Student: The target is a GRAM domain-containing protein from Paenibacillus.

Target sequence: MSWIAAQSYYKVERILTGTEMKAVKEPRQMLLYDGHLQTKRRSFPLDEVHDLSFRPMGEEGGILYVHTGHGVYAYTVPEDPAAFIEIFKQHTEAK

Starting nanobody, numbered sequentially along the chain: QVQLVESGGGLVQPGRSLRLSCAASGYVSINAARAWYRQAPGKQRELVASIVSNVPPEYADSVKGRFTISRDNGKNTVYLQMNSLKPEDTAVYYCNVRVGNYWGQGTQVTVSS

Co-folded model of the target and the binder:
Amino acid sequence: MSWIAAQSYYKVERILTGTEMKAVKEPRQMLLYDGHLQTKRRSFPLDEVHDLSFRPMGEEGGILYVHTGHGVYAYTVPEDPAAFIEIFKQHTEAK
Amino acid sequence: QVQLVESGGGLVQPGRSLRLSCAASGYVSINAARAWYRQAPGKQRELVASIVSNVPPEYADSVKGRFTISRDNGKNTVYLQMNSLKPEDTAVYYCNVRVGNYWGQGTQVTVSS
């Protein structure tokens, strides 16, 4: 089973280095497959995903929202995910 | 809207290397997966390698450790480095963009003494 598209996102992790706490961005990938959207911790069947939306924050990135019947899930993206959202919509509209 | 052109195929002896290139004309998002497939005579087309964004590439078991897929975003080009070639690697190699279902016309690789 091969992926169709990917969107980078990250999670800020706090790590202890010596006596200091430092914030480190952990890079992650959101993967679009034929029938599901896969993140590090969650798999979303596409029939449960109603929409993907984006709220810009700052100059380049912002929050990508995955809208499902079970809730809305937020992912911090480093850049505008417009291309990924377009691919998702084209793929789900073909079904 | 997107045209894909493969190059770099040829006839080589077993154990040698080849590097295939796939140049794209037109826009292909970094978000879209790009892949190499191959088709040997009498067989179905099979996935060889796939690359998307910064995700670690995917490889067929038969080529792991010998083939490496890579991309050059500045040249809008994807490569397949094929090392330690074997006769069973003989096939027409095709590049693909899954979104929009774009395919190149293929390049022949023949591994034979």
């Amino acid at each position: 089973m091969s992926w169709i598209a990917a969107q980078s996102y990250y999670k800020v992790e706090r790590i202890l280095t010596g006596t200091e706490m430092k914030a480190v961005k952990e890079p992650r990938q959101m993967l679009l497959y034929d029938g599901h959207l896969q993140t590090k911790r969650r798999s979303f069947p596409l029939d449960e995903v109603h929409d993907l939306s984006f709220r810009p924050m700052g100059e380049e990135g912002g929050i990508l929202y995955v809208h499902t019947g079970h809730g809305v899930y937020a992912y911090t993206v480093p850049e505008d995910p417009a291309a990924f959202i377009e691919i998702f919509k084209q793929h789900t509209e073909a079904k | 809207q997107v045209q894909l052109v493969e190059s770099g195929g040829g006839l080589v002896q077993p154990g040698r290397s080849l590097r295939l290139s796939c140049a794209a004309s037109g826009y292909v998002s970094i978000n879209a997966a790009r892949a190499w497939y191959r088709q040997a005579p009498g067989k179905q087309r099979e996935l060889v390698a796939s690359i998307v964004s910064n995700v670690p590439p995917e490889y067929a078991d038969s080529v792991k450790g010998r083939f490496t897929i890579s991309r050059d975003n500045g040249k809008n080009t994807v490569y397949l480095q094929m090392n330690s070639l074997k006769p069973e690697d003989t096939a027409v190699y095709y590049c693909n963009v899954r979104v929009g279902n774009y395919w190149g016309q293929g390049t022949q690789v023949t591994v034979s003494s």

Tutor: None of these binders has been made or tested; structures and outcomes alike are computed predictions.

Student: The first mutant is p.Asn31Lys, in CDR1. Asn31 hydrogen-bonds to the target's Ala6 backbone and to Gln7. Is predicted binding preserved, improved or reduced?

Tutor: Improved, so this becomes the best design so far. Lys31 keeps the backbone pairing with Ala6 and the bond to Gln7. It also forms a salt bridge with the target's Glu79, hydrogen-bonds to the Asp80 backbone and rests against Phe84. Its length and positive charge probably let it engage this acidic loop.

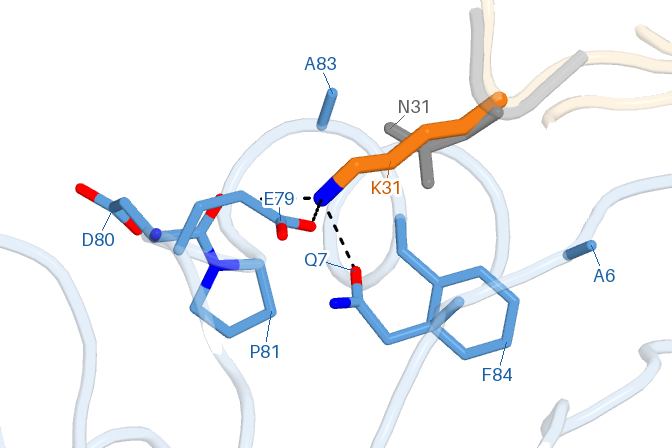
p.Asn31Lys near the target's Ala6, Gln7, Glu79, Asp80 and Phe84, with the old side chain gray, the new one orange and target residues blue. Throughout, dashed lines are the polar contacts of just the one model drawn; only those that persist from model to model count as bonds in the text.

Student: Ser50, in CDR2, hydrogen-bonds to the target's Trp3. Would adding p.Ser50Gly outcompete the best design so far?

Tutor: Yes, it is predicted to, and the swap is kept alongside Lys31. Gly50 only grazes the target's Met1 and Trp3. Giving up a hydrogen bond may pay because the large tryptophan ring settles better without a hydroxyl beside it.

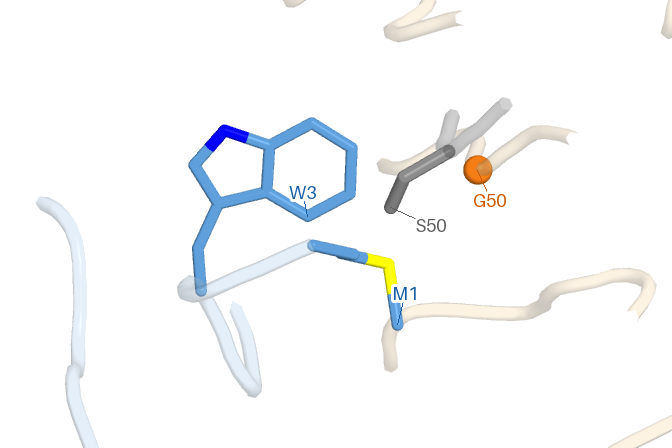
p.Ser50Gly beside the target's Met1 and Trp3.

Student: Next come p.Ser29Gln, p.Val52Ile and p.Glu58Thr together. Ser29 brushes the target's Ala83, Val52 sits against Trp3, Ala5 and Ala6, and Glu58 against Met1 and Trp3. Is this a better binder?

Tutor: No, it is predicted to be far poorer, with no reliable docking arrangement. Isoleucine might crowd the spot valine fills, but no single swap can be blamed.

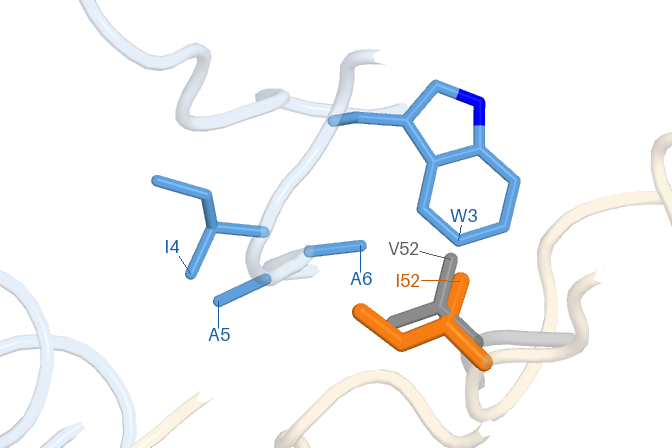
p.Val52Ile with the target's Trp3, Ile4, Ala5 and Ala6.

Student: In CDR3, Val99 leans on the target's helical residues Ile87 and Gln90. Is p.Val99Leu a poorer binder than the best design so far?

Tutor: Yes, far poorer in the prediction. Leu99 touches the same residues, while the binder's Lys31 loses its bond to the target's Asp80 backbone. The longer side chain may shift the binder, though the contacts hardly explain so large a drop.

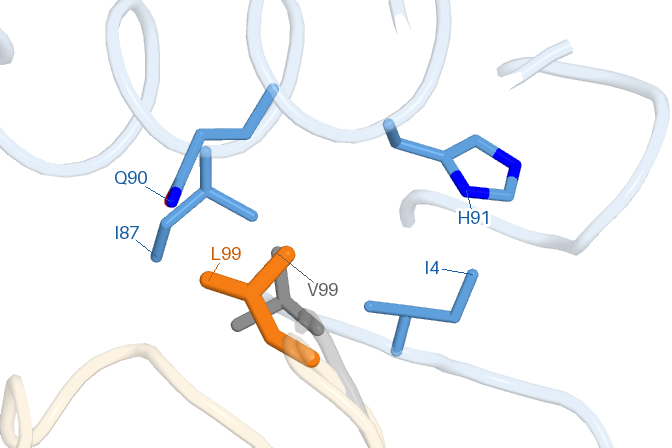
p.Val99Leu near the target's Ile4, Ile87 and Gln90.

Student: Consider p.Lys31Gln, p.Ala32Met and p.Gly50Gln. Lys31 holds the target's Ala6, Gln7 and acidic loop; Ala32 skims Ile4, Ala5 and Ile87; Gly50 skims Met1 and Trp3. What happens to binding?

Tutor: It is predicted to fall sharply. Met32 meets the target's Ile87, Gln50 meets Trp3, and the binder's Ser53 and Glu58 gain hydrogen bonds. But Gln31 holds only Ala6, and Val99 leaves the target's Gln90. Losing the salt bridge plausibly contributes, although the swaps cannot be separated.

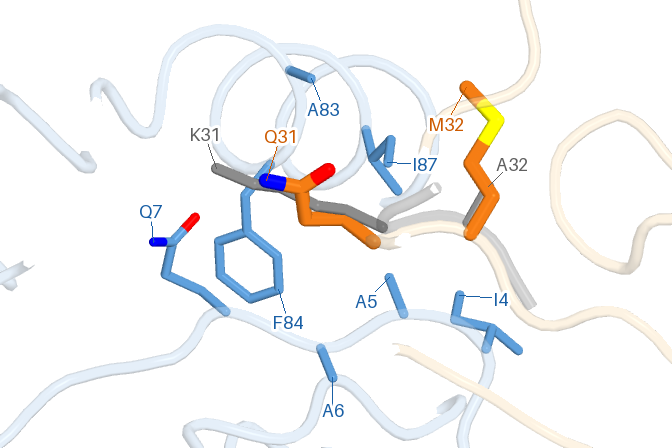
p.Lys31Gln and p.Ala32Met near the target's Ala6, Gln7, Phe84 and Ile87.

Student: Ser29 makes only glancing contact with the target's Ala83. Would p.Ser29Leu outcompete the best design so far?

Tutor: No, it is expected to lose. Leu29 finds no lasting contact, and the binder's Lys31 picks up the target's Ala83 while losing its Asp80 bond. The swap may disturb CDR1 without burying the added hydrophobic surface.

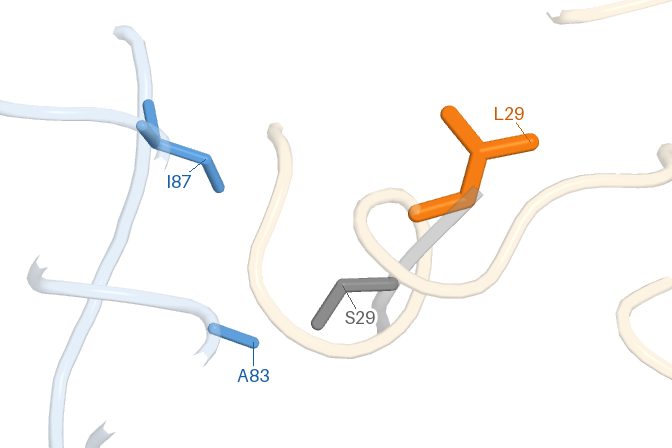
p.Ser29Leu near the target's Ala83 and Ile87.

Student: Val55, in CDR2, lies against the target's Trp3 and Gln29. Does p.Val55Tyr make a better binder?

Tutor: No, they are predicted to be on par, so valine stays. Tyr55 keeps those contacts and also reaches the target's Leu31. There seems to be room for a ring, but extra contact need not bring a gain.

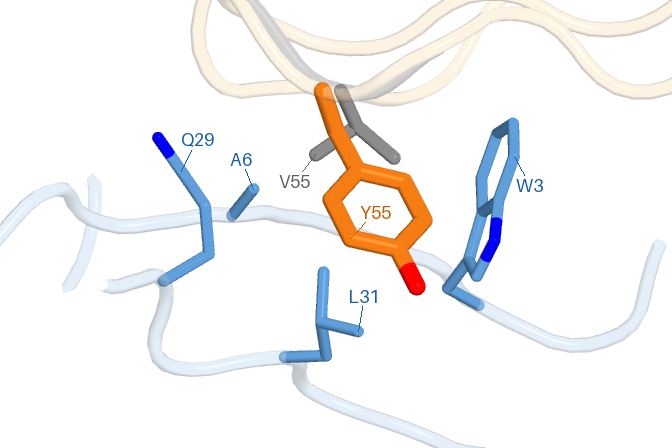
p.Val55Tyr with the target's Trp3, Gln29 and Leu31.

Student: Now take p.Val55Thr, p.Gly100Asp and p.Tyr102Ser. Val55 touches the target's Trp3 and Gln29, while Gly100 and Tyr102 just reach Gln90. Is this mutant poorer?

Tutor: Yes, it is predicted to be much poorer, and its placement on the target is uncertain. Threonine brings a hydroxyl to a largely nonpolar contact, and replacing glycine could restrict CDR3, but neither explanation is isolated.

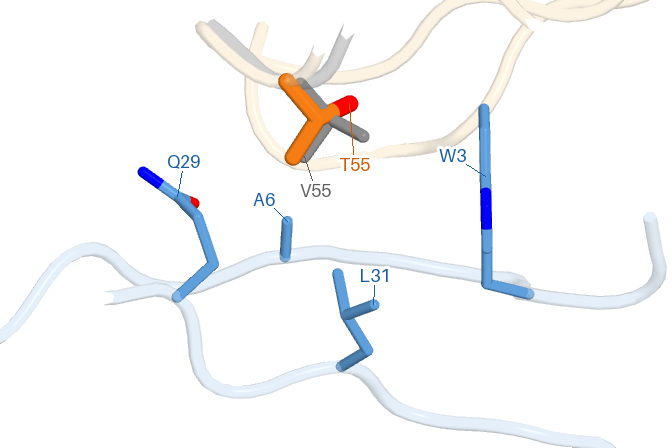
p.Val55Thr with the target's Trp3, Gln29 and Leu31.

Student: What about p.Pro56Leu, p.Glu58Thr and p.Val99Ala? Pro56 grazes the target's Trp3, Glu58 covers Met1 and Trp3, and Val99 meets Ile87 and Gln90. Is binding preserved, improved or reduced?

Tutor: Reduced, according to the prediction. Leu56 still only grazes Trp3, Thr58 loses Met1, and Ala99 loses Gln90. The binder's Arg98 gains a salt bridge to the target's Asp34, which apparently does not compensate. Thinner packing from the shorter side chains may be responsible.

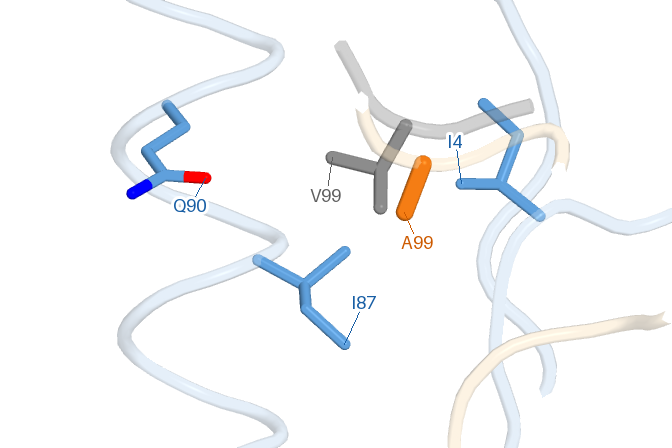
p.Val99Ala near the target's Ile4, Ile87 and Gln90.

Student: Val52 nestles against the target's Trp3, Ala5 and Ala6. Would p.Val52Asn alone outcompete the best design so far?

Tutor: No, it is predicted to lose badly, with no dependable bound structure. That patch is nonpolar, so an amide would probably shed water there without finding good hydrogen-bond partners.

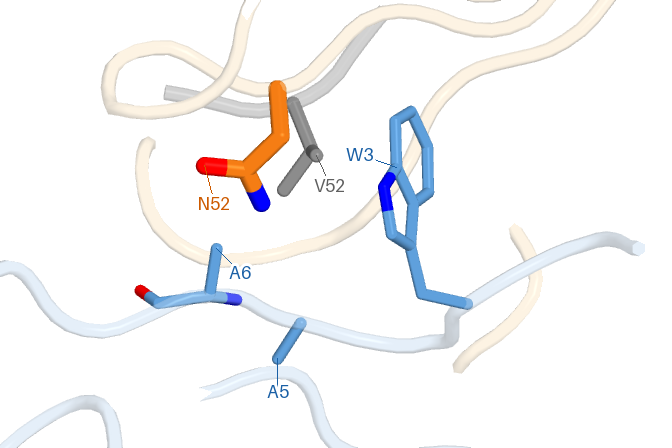
p.Val52Asn with the target's Trp3, Ala5 and Ala6.

Student: Arg98, in CDR3, rests on the target's Ile4. Is p.Arg98Ile the better binder?

Tutor: No, it is far poorer in the prediction and cannot be placed with confidence. Contact with Ile4 might suggest that any hydrophobic residue would do. However, arginine offers both a long stem and a charged tip, which in some designs pairs with the target's Asp34. Isoleucine probably cannot replace that combination.

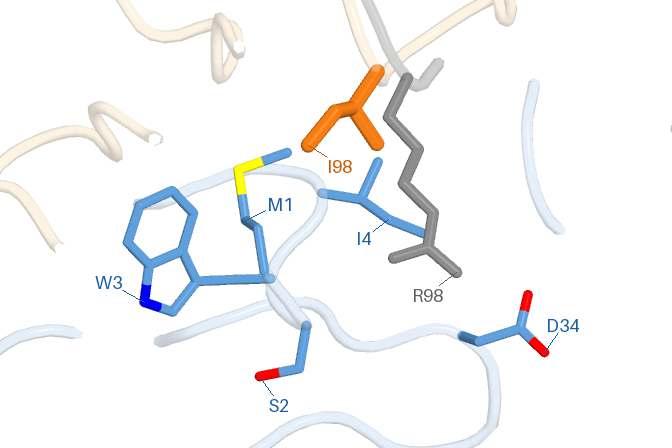
p.Arg98Ile, overlaid on the earlier design's pose, near the target's Ser2, Trp3, Ile4 and Asp34.

Student: Asn54, in CDR2, lightly touches the target's Gln29. Is p.Asn54His a poorer binder?

Tutor: No, it is predicted to be equivalent, and asparagine stays. His54 skims the target's Ser8 and Gln29, while the binder's Arg98 trades its Ile4 contact for a bond to the Trp3 backbone. Position 54 seems peripheral enough to accept either polar residue.

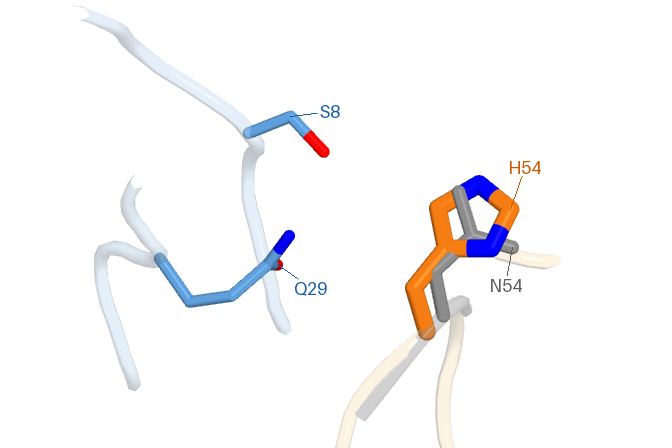
p.Asn54His beside the target's Ser8 and Gln29.

Student: Gly50 hardly contacts the target's Met1 and Trp3. How does binding respond to p.Gly50Trp?

Tutor: It is predicted to drop steeply, and no convincing complex emerges. The space beside glycine is probably needed by the target's own tryptophan, leaving too little for another bulky ring.

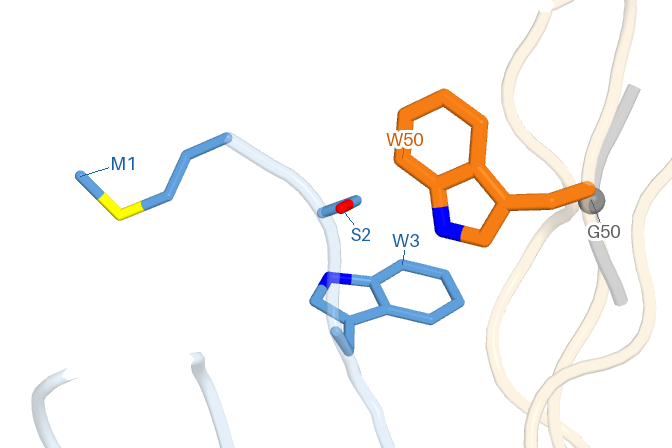
p.Gly50Trp with the target's Met1, Ser2 and Trp3.

Student: Lys31 contacts the target's Ala6, Gln7, Glu79, Asp80 and Phe84. Would p.Lys31Arg outcompete the best design so far?

Tutor: No, it is expected to lose. Arg31 keeps all those partners, including the salt bridge, and adds packing against Gln7, so the contacts do not explain the result. Perhaps lysine's compact tip fits better than arginine's broad, flat one.

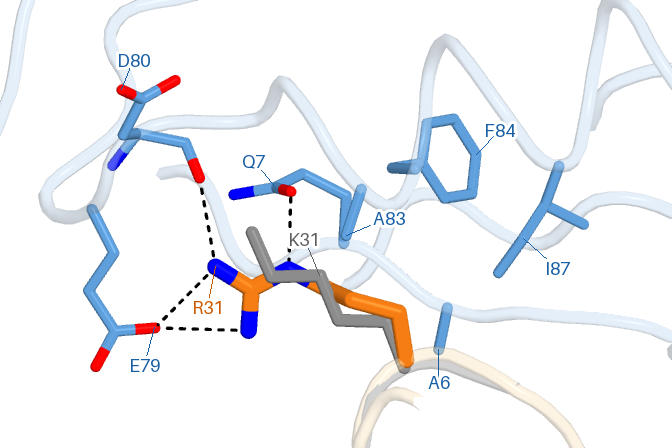
p.Lys31Arg near the target's Gln7, Glu79, Asp80 and Phe84.

Student: Another mutant combines p.Gly50Ser, p.Arg98Ile and p.Gly100Ser. Gly50 brushes the target's Met1 and Trp3, Arg98 lies on Ile4, and Gly100 brushes Gln90. Is it better?

Tutor: No, it is predicted to be far poorer, with no trustworthy binding position. Ile98 alone was similarly damaging, and Ser50 undoes an earlier gain. We therefore learn little about Ser100.

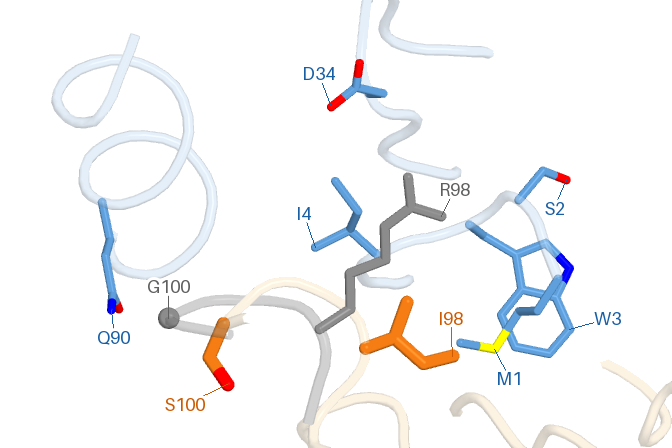
p.Arg98Ile and p.Gly100Ser, overlaid on the earlier design's pose, near the target's Ile4, Asp34 and Gln90.

Student: Take Gly50 again, at the edge of the target's Met1 and Trp3. Is p.Gly50Ala poorer than the best design so far?

Tutor: No, the prediction makes them equivalent, so glycine remains. Ala50 sits against Trp3. A methyl group evidently fits, which suggests that serine's drawback is its hydroxyl and tryptophan's is its bulk.

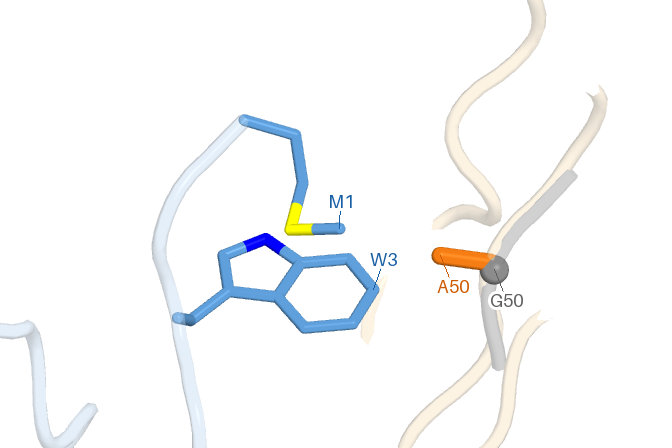
p.Gly50Ala beside the target's Met1 and Trp3.

Student: Now consider p.Ile30Glu, p.Arg34Met and p.Ser53Ile. The binder's Ile30 and Arg34 have no persistent target contact, and Ser53 skims the target's Ala6, Ser8 and Gln29. Is binding preserved, improved or reduced?

Tutor: Improved, in the prediction, and all three swaps are kept. Glu30 and Met34 still make no stable contact, and Ile53 just brushes Ala6 and Gln29. The binder's Asn54, however, gains a hydrogen bond to the target's Ser8. The loops may be positioned more favorably, but the contacts explain little, and no one swap can take the credit.

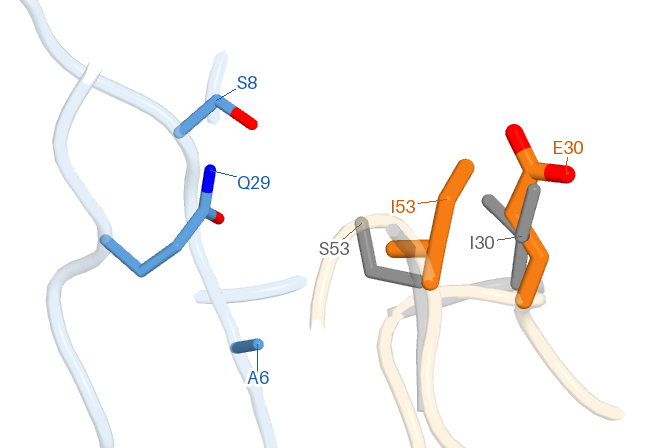
p.Ser53Ile and p.Ile30Glu, shown with the target's Ala6, Ser8 and Gln29.

Student: Which design is best overall?

Tutor: That last mutant, carrying p.Ile30Glu, p.Asn31Lys, p.Arg34Met, p.Ser50Gly and p.Ser53Ile. It is predicted to bind far better than the starting nanobody, and its interface is modelled with confidence.

Final sequence: QVQLVESGGGLVQPGRSLRLSCAASGYVSEKAAMAWYRQAPGKQRELVAGIVINVPPEYADSVKGRFTISRDNGKNTVYLQMNSLKPEDTAVYYCNVRVGNYWGQGTQVTVSS

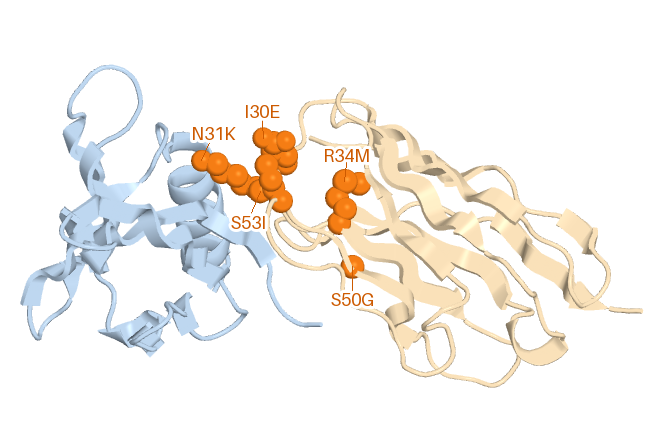
The final complex, with the target pale blue, the binder pale orange and side chains that differ from the start as orange spheres.

Student: So what does this target want from a binder?

Tutor: The predictions favor a binder that pairs with the target's first strand and surrounds Trp3. The binder's Lys31 and Ala33 make backbone hydrogen bonds to the target's Ala6 and Ile4. Lysine is the preferred side chain at 31, reaching Gln7 and the Glu79–Asp80 loop; even arginine does less well.

Around the target's Trp3, the predictions favor glycine or alanine at binder position 50, nonpolar valine at 52, and valine or tyrosine at 55. The binder's Glu58 lies over the target's Met1 and Trp3, Leu47 also meets Met1, and Asn54 bonds to Ser8. In CDR3, Arg98 is favored against the target's Ile4, and Val99 against Ile87 and Gln90. Glu30, Met34 and Ile53 are supported only as a set.

The swaps to avoid, by these predictions, are a bulky ring or serine at 50, a polar amide at 52, isoleucine at 98, and leucine at 29 or 99.